# A nanobody interface with an archaeal winged helix-turn-helix domain

The nanobody covered a face of its target, an archaeal winged helix-turn-helix domain-containing protein, where a helix lay beside β-strands and a loop. Tyrosines and lysines were prominent on this surface. Nothing was measured in the laboratory: all structures and outcomes were computed. Residues were numbered sequentially along each chain, not by an antibody scheme.

Target sequence: MCEERKNNIGCCEEPPTENIKKLRKIAKALHCKKRWEIIGIIGTGTATTSQIKNQLQKQQEITQSSLYYHLSQLKKSGIIEVQNYKEKGQGAPEKNWKLTTQKIEIDLLKQNKKNKEKTK

Starting binder: QLQLVESGGGLVQAGGSMRLSCAASRNIVDYEMGWHRQAPGKQRELVAKIYRTEPKYADSVKGRFTISRDNTKNTVYLQMNSLKVEDTAVYYCAADKPSSIYDYWGQGTQVTVSS

Backbone model:
């Protein structure tokens, strides 16, 4: 995201596509060491909210509200999703999180729309 | 603070039908609404969910159960047909807003299917 640019020079022109809007959301979500730690805890499998909290607390204290904020940022950006719910005794179940993808690829040469040309 | 209240559960013979209702305390148009169930000793499982007009069903209930919503009444329904003993469970209404990690659950309604 460009900061409030007053000169309106090139680099802040409005992004016309959903891909650019999605990329900006992902970049904001990944601009945080704690959220990279959460991604690593989930890994290629799953992790419940409680499991994520327990792992983070091995390094430093984290409040419930802080954890929920980080999870919401990752979910809103589409990096994590709920795979299913797990029972935790009485009351509401807890979410079991997974990564939606392991890689994010950006094709800088999007001008190559046609993969082949019929010439002669 | 969305509150959900289920109703319509009870005892029914196998092969019978039952309709569950879930009344919400406020507008549900932006929520993914769903029904989950939990049999004794098992994990809670998704039965059906609906976002806007698009329903999705667990394989075990496809063709027998129908989820619907009436946004003007803030109510979600689960029509259960051709009931089996295996459908015996506590049925929970749930609401999840896609842009949030907070979800809401009802207290559940018991459905018992007798042979």

In the starting model, I101 of the binder's CDR3 loop nestled among target Y68, L71, S72, K75 and W97 and made a backbone hydrogen bond to target K95. Binder Y102 also rested on target Y68. In the binder's framework, H36 and W105 met target Y85, while Q38 and R44 met target E87. Each variant was compared with the parent sequence, meaning the best design at that point.

## CDR3 against the target helix

The I101W variant was predicted to underperform the parent sequence in binding. It could not be placed reliably on the target, so its contacts were unknown. The indole may have been too bulky for the recess that isoleucine had filled between the target's helix and W97.

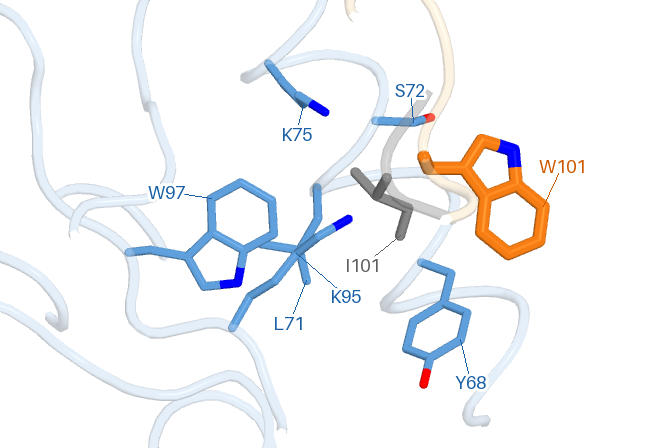
I101W laid onto the parent pose, with the old side chain gray, the new one orange, and target Y68, L71, S72, K75, K95 and W97 blue. Only one of the repeated predictions is pictured each time, with dashes for its possible hydrogen bonds; the description keeps to bonds found in a majority of the models.

For P98Y+S100W+D103Q, the predicted outcome was a loss of affinity. Binder P98 had grazed target K75, binder S100 had made a backbone hydrogen bond to it, and binder D103 had leaned on target K95. No dependable pose emerged, and although two new aromatic rings might have crowded the loop, no mutation could be singled out.

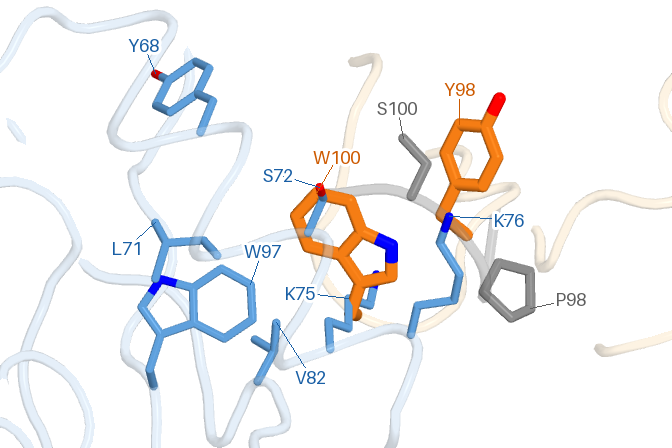
P98Y and S100W laid onto the parent pose, near target S72, K75 and K76.

The binder bearing D96P+S100Y+D103N was expected to hold the target less well than the parent sequence. Its placement was uncertain, but proline could not preserve the salt bridge from binder D96 to target K75, and asparagine removed a negative charge beside target K95.

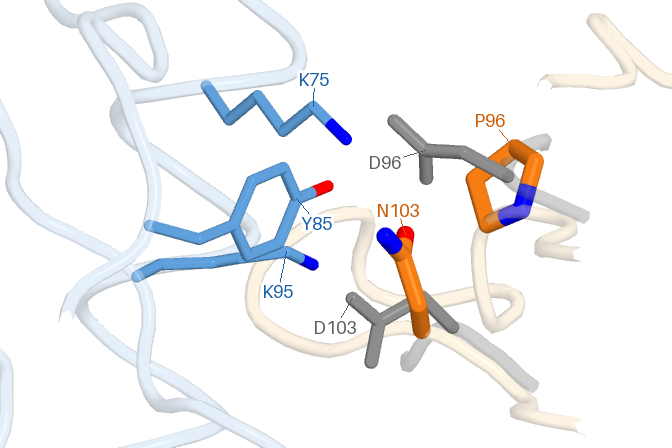
D96P and D103N laid onto the parent pose, with target K75, Y85 and K95.

With P98T+I101T+D103I on the binder, computed binding went down. The model settled on no clear arrangement. Plausibly, threonine at binder position 101 offered too little nonpolar surface to target L71 and W97, while isoleucine at 103 was a poor partner for target K95.

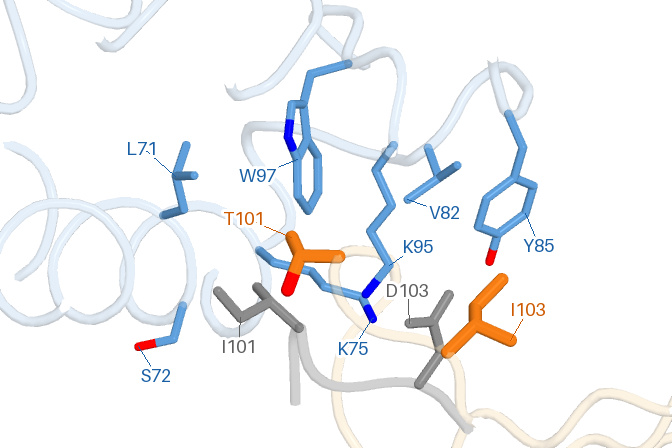
I101T and D103I laid onto the parent pose, near target L71, Y85, K95 and W97.

## CDR3 and the target lysines

Set against the parent sequence, the D96E variant was predicted to bind more tightly. Binder D96 had formed a salt bridge with target K75, whereas E96 bridged both K75 and K95, probably because the extra methylene extended the reach of the same charge. Binder D103 also gained a salt bridge to target K95. D96E was carried forward.

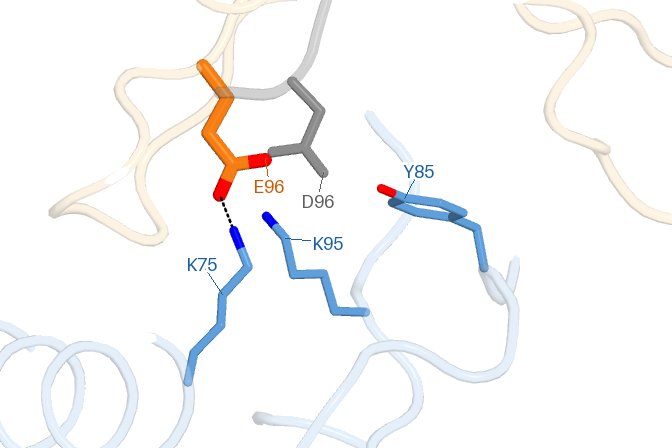
D96E with target K75, Y85 and K95.

Swapped into this new parent sequence, S99A+I101M+D103G impaired modelled binding, and no trustworthy pose remained. Binder S99 had rested against target K76, and glycine lacked the carboxylate that had paired binder D103 with target K95. Placing a flexible methionine in the recess may have added to the cost.

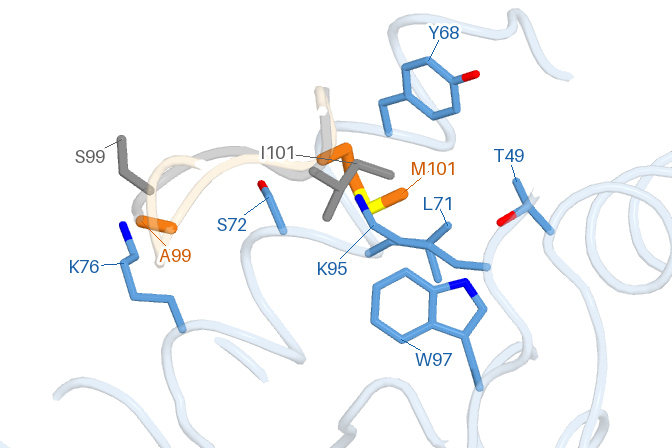
I101M and S99A near target Y68, L71, K76 and W97.

The E96Q+I101F+Y102N variant fell far short of the parent sequence in predicted binding. Its contacts could not be established. It had, however, neutralized the acid between target K75 and K95, enlarged the residue in the recess and removed a ring from beside target Y68, any of which could have mattered.

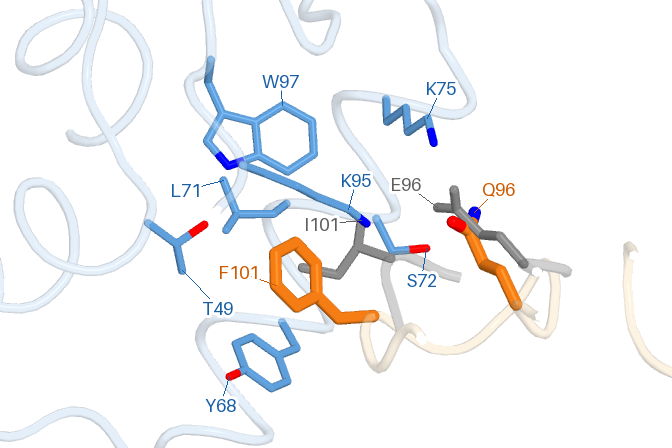
I101F and E96Q near target Y68, K75, K95 and W97.

For K97P+S99D+S100T, the prediction was a large gain of affinity. Where binder S99 had simply touched target K76, D99 formed a salt bridge with it and lay against target Y69. Binder S100 had only brushed target S72 and K75, but T100 made a backbone hydrogen bond to S72. Elsewhere, binder E32 gained a salt bridge to target K75, and binder Q38 a hydrogen bond to target E87.

Binder position 97 had no stable contact before or after, though proline may have stiffened the loop, and it removed a positive charge near a basic surface. The contributions could not be separated, and all three mutations were retained.

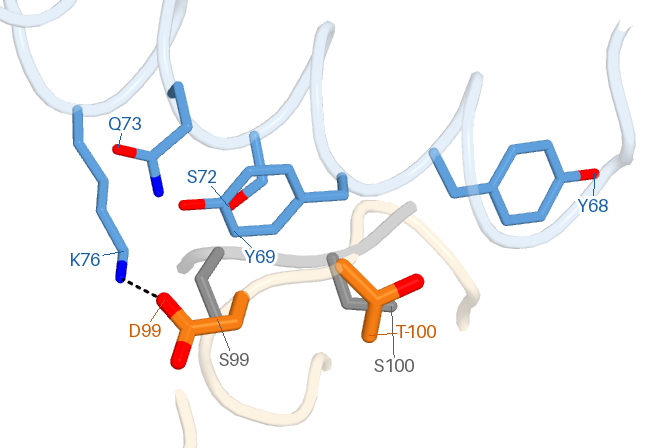
S99D and S100T near target Y69, S72 and K76, with the old binder laid onto the new pose.

## The CDR2 margin

The binder bearing P55T was expected to hold the target about as well as the parent sequence. Neither proline nor threonine made lasting contact from this CDR2 position. The hydrogen bond from binder T100 to target S72 disappeared, suggesting that it contributed little. The parent sequence was kept.

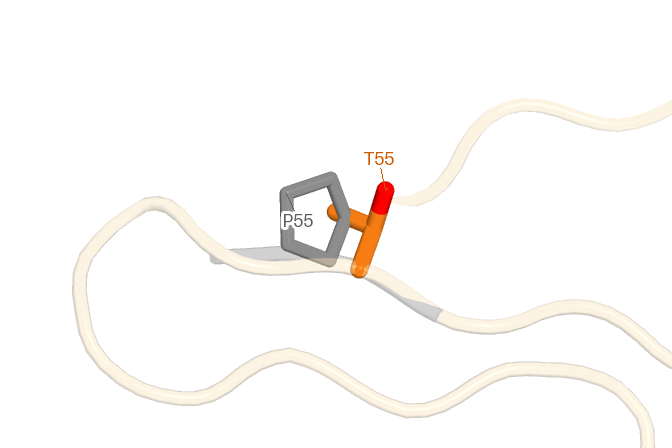
P55T, with no target residue close enough to be drawn.

## The recess and its rim

With D99F+I101Y+D103W on the binder, computed binding dropped steeply, and the complex was poorly defined. Aromatic rings had replaced the acids paired with target K76 and K95, as well as the isoleucine in the recess. Lost charge pairing and excess bulk were both plausible causes.

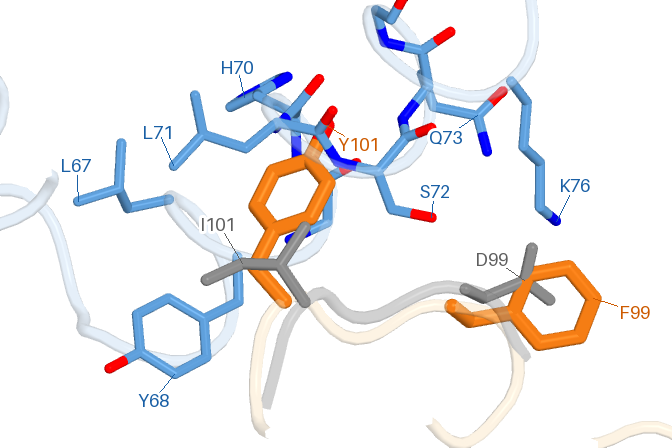
I101Y and D99F laid onto the parent pose, near target Y68, Y69, S72 and K76.

Compared with the parent sequence, the I101L variant was predicted to bind far more weakly. Leucine kept the backbone hydrogen bond to target K95 and still touched target L71, S72 and W97, but no longer fitted against Y68 or K95. Binder D99 also parted from target Y69, and binder T100 lost its hydrogen bond to target S72. Because leucine and isoleucine are isomers, this single mutation pointed to shape: branching at the β-carbon apparently suited the recess and helped seat the neighboring loop.

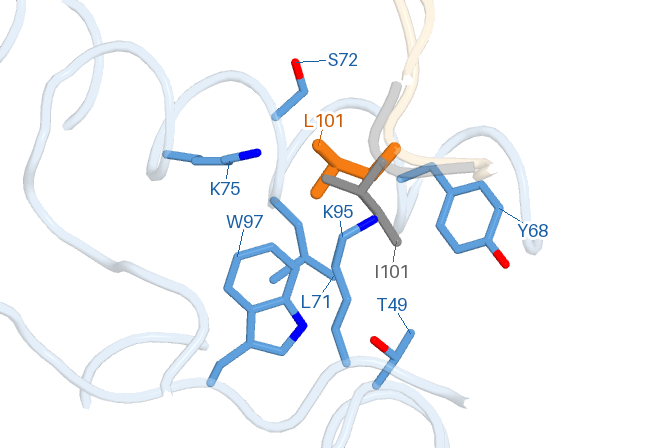
I101L among target Y68, L71, S72, K95 and W97.

Introduced into the parent sequence, D99Q+T100Y+I101W severely impaired modelled binding. No credible pose was available to explain this. Glutamine could not sustain the salt bridge to target K76, however, and tryptophan at binder position 101 had already fared poorly alone.

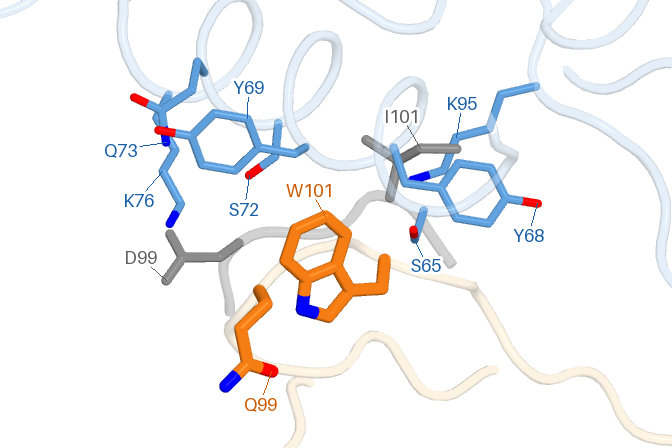
I101W and D99Q near target Y68, Y69, S72 and K76.

## The lysine-rich surface and the outer loops

The I28V+P55T+D103E variant outperformed the parent sequence in predicted binding. Binder E103 kept the salt bridge that D103 had made with target K95, pressed against both K95 and Y85, and hydrogen-bonded to Y85. Binder T100 lost its hydrogen bond to target S72, and binder W105 its contact with target A92.

Binder positions 28 and 55 had no persistent contacts, and P55T alone had been neutral. The longer acid was therefore the likeliest cause, although it was not tested alone. All three mutations were carried forward.

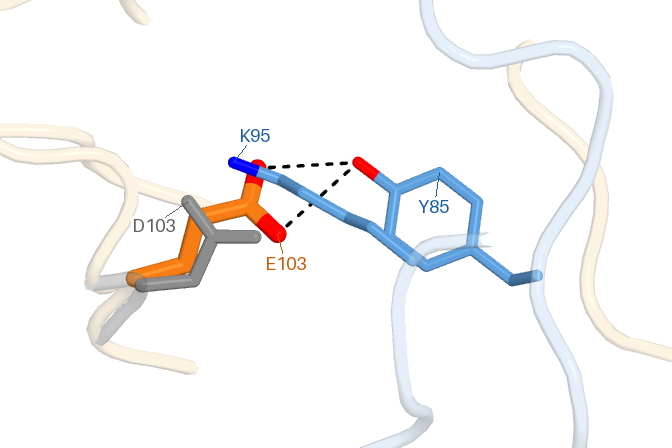
D103E with target Y85 and K95.

For K56Y+E96W+D99Y, a large loss of affinity was predicted, with no reliable placement. Binder K56 had only skimmed target E81, so removing the acids that engaged target K75, K95 and K76 seemed the more probable explanation.

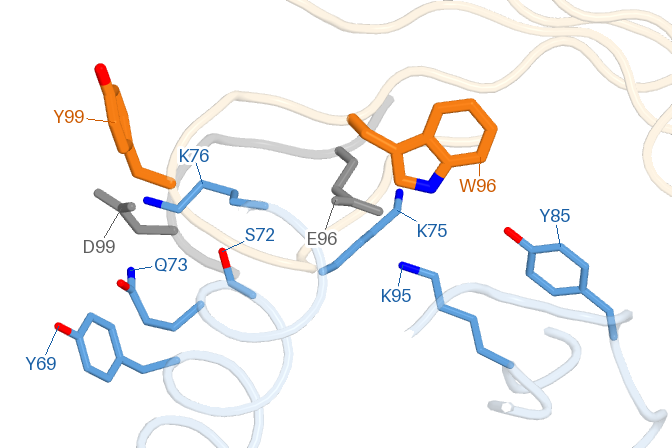
D99Y and E96W near target Y69, K75, K76 and K95.

The binder bearing E96Q+D99Y+T100L was expected to hold the target far less well than the parent sequence, and its geometry was unresolved. Binder T100 had made only glancing contact with target Y68 and S72. The same two acids were again missing, consistent with a need for their charge, though added bulk could not be excluded.

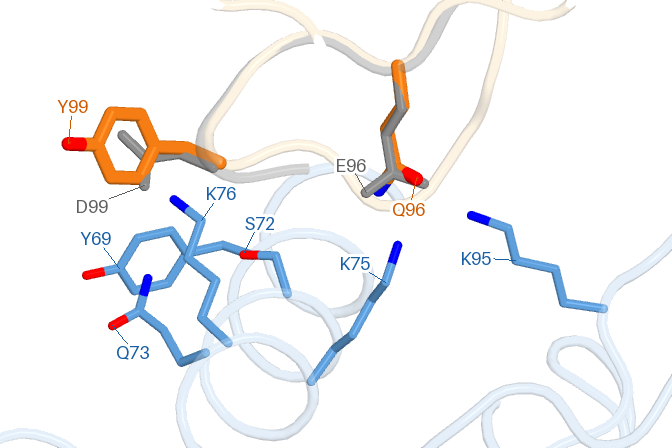
D99Y and E96Q laid onto the parent pose, near target Y69, K75, K76 and K95.

With K56N on the binder, computed binding stayed about level. The lysine's faint contact with target E81 was lost, and asparagine found no steady partner, suggesting that the contact was dispensable. The mutation was not retained.

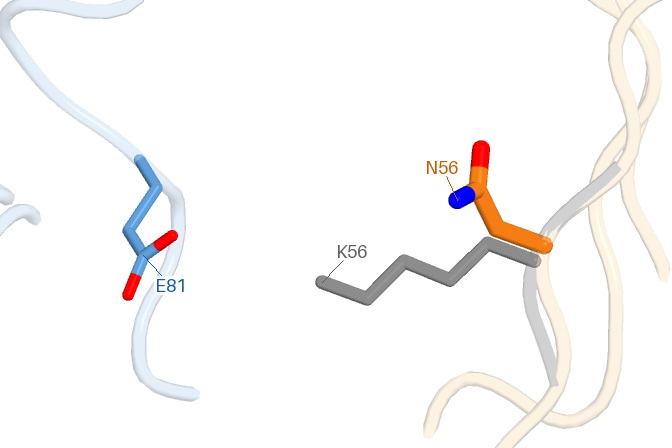
K56N with target E81.

## The interface as a whole

The best design carried I28V+P55T+D96E+K97P+S99D+S100T+D103E. Its interface was modelled with confidence, and its predicted binding was far better than that of the starting binder.

Final binder: QLQLVESGGGLVQAGGSMRLSCAASRNVVDYEMGWHRQAPGKQRELVAKIYRTETKYADSVKGRFTISRDNTKNTVYLQMNSLKVEDTAVYYCAAEPPDTIYEYWGQGTQVTVSS

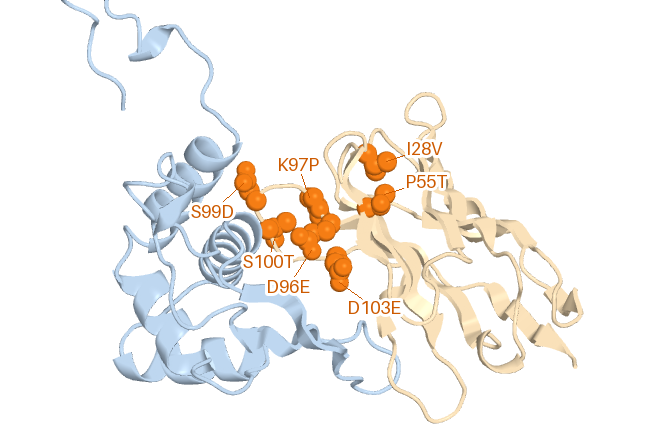
The final complex, with the target pale blue, the binder pale orange and side chains that differ from the start as orange spheres.

The predictions favored a closely fitted nonpolar anchor flanked by acids. The anchor was binder I101, set among target Y68, L71, S72, K95 and W97. Among the binder's acids, glutamate at 96 reached target K75 and K95, aspartate at 99 met target K76, and glutamate at 103 engaged target K95 and Y85, although only the first was isolated by a single mutation. Binder E32 added charge beside target K75, while the rings of binder Y102, H36 and W105 covered target Y68 and Y85. Binder positions 55 and 56 tolerated the single substitutions tried. The predictions disfavored every variant that removed a CDR3 acid, introduced an aromatic residue into that loop, or replaced I101, even with leucine.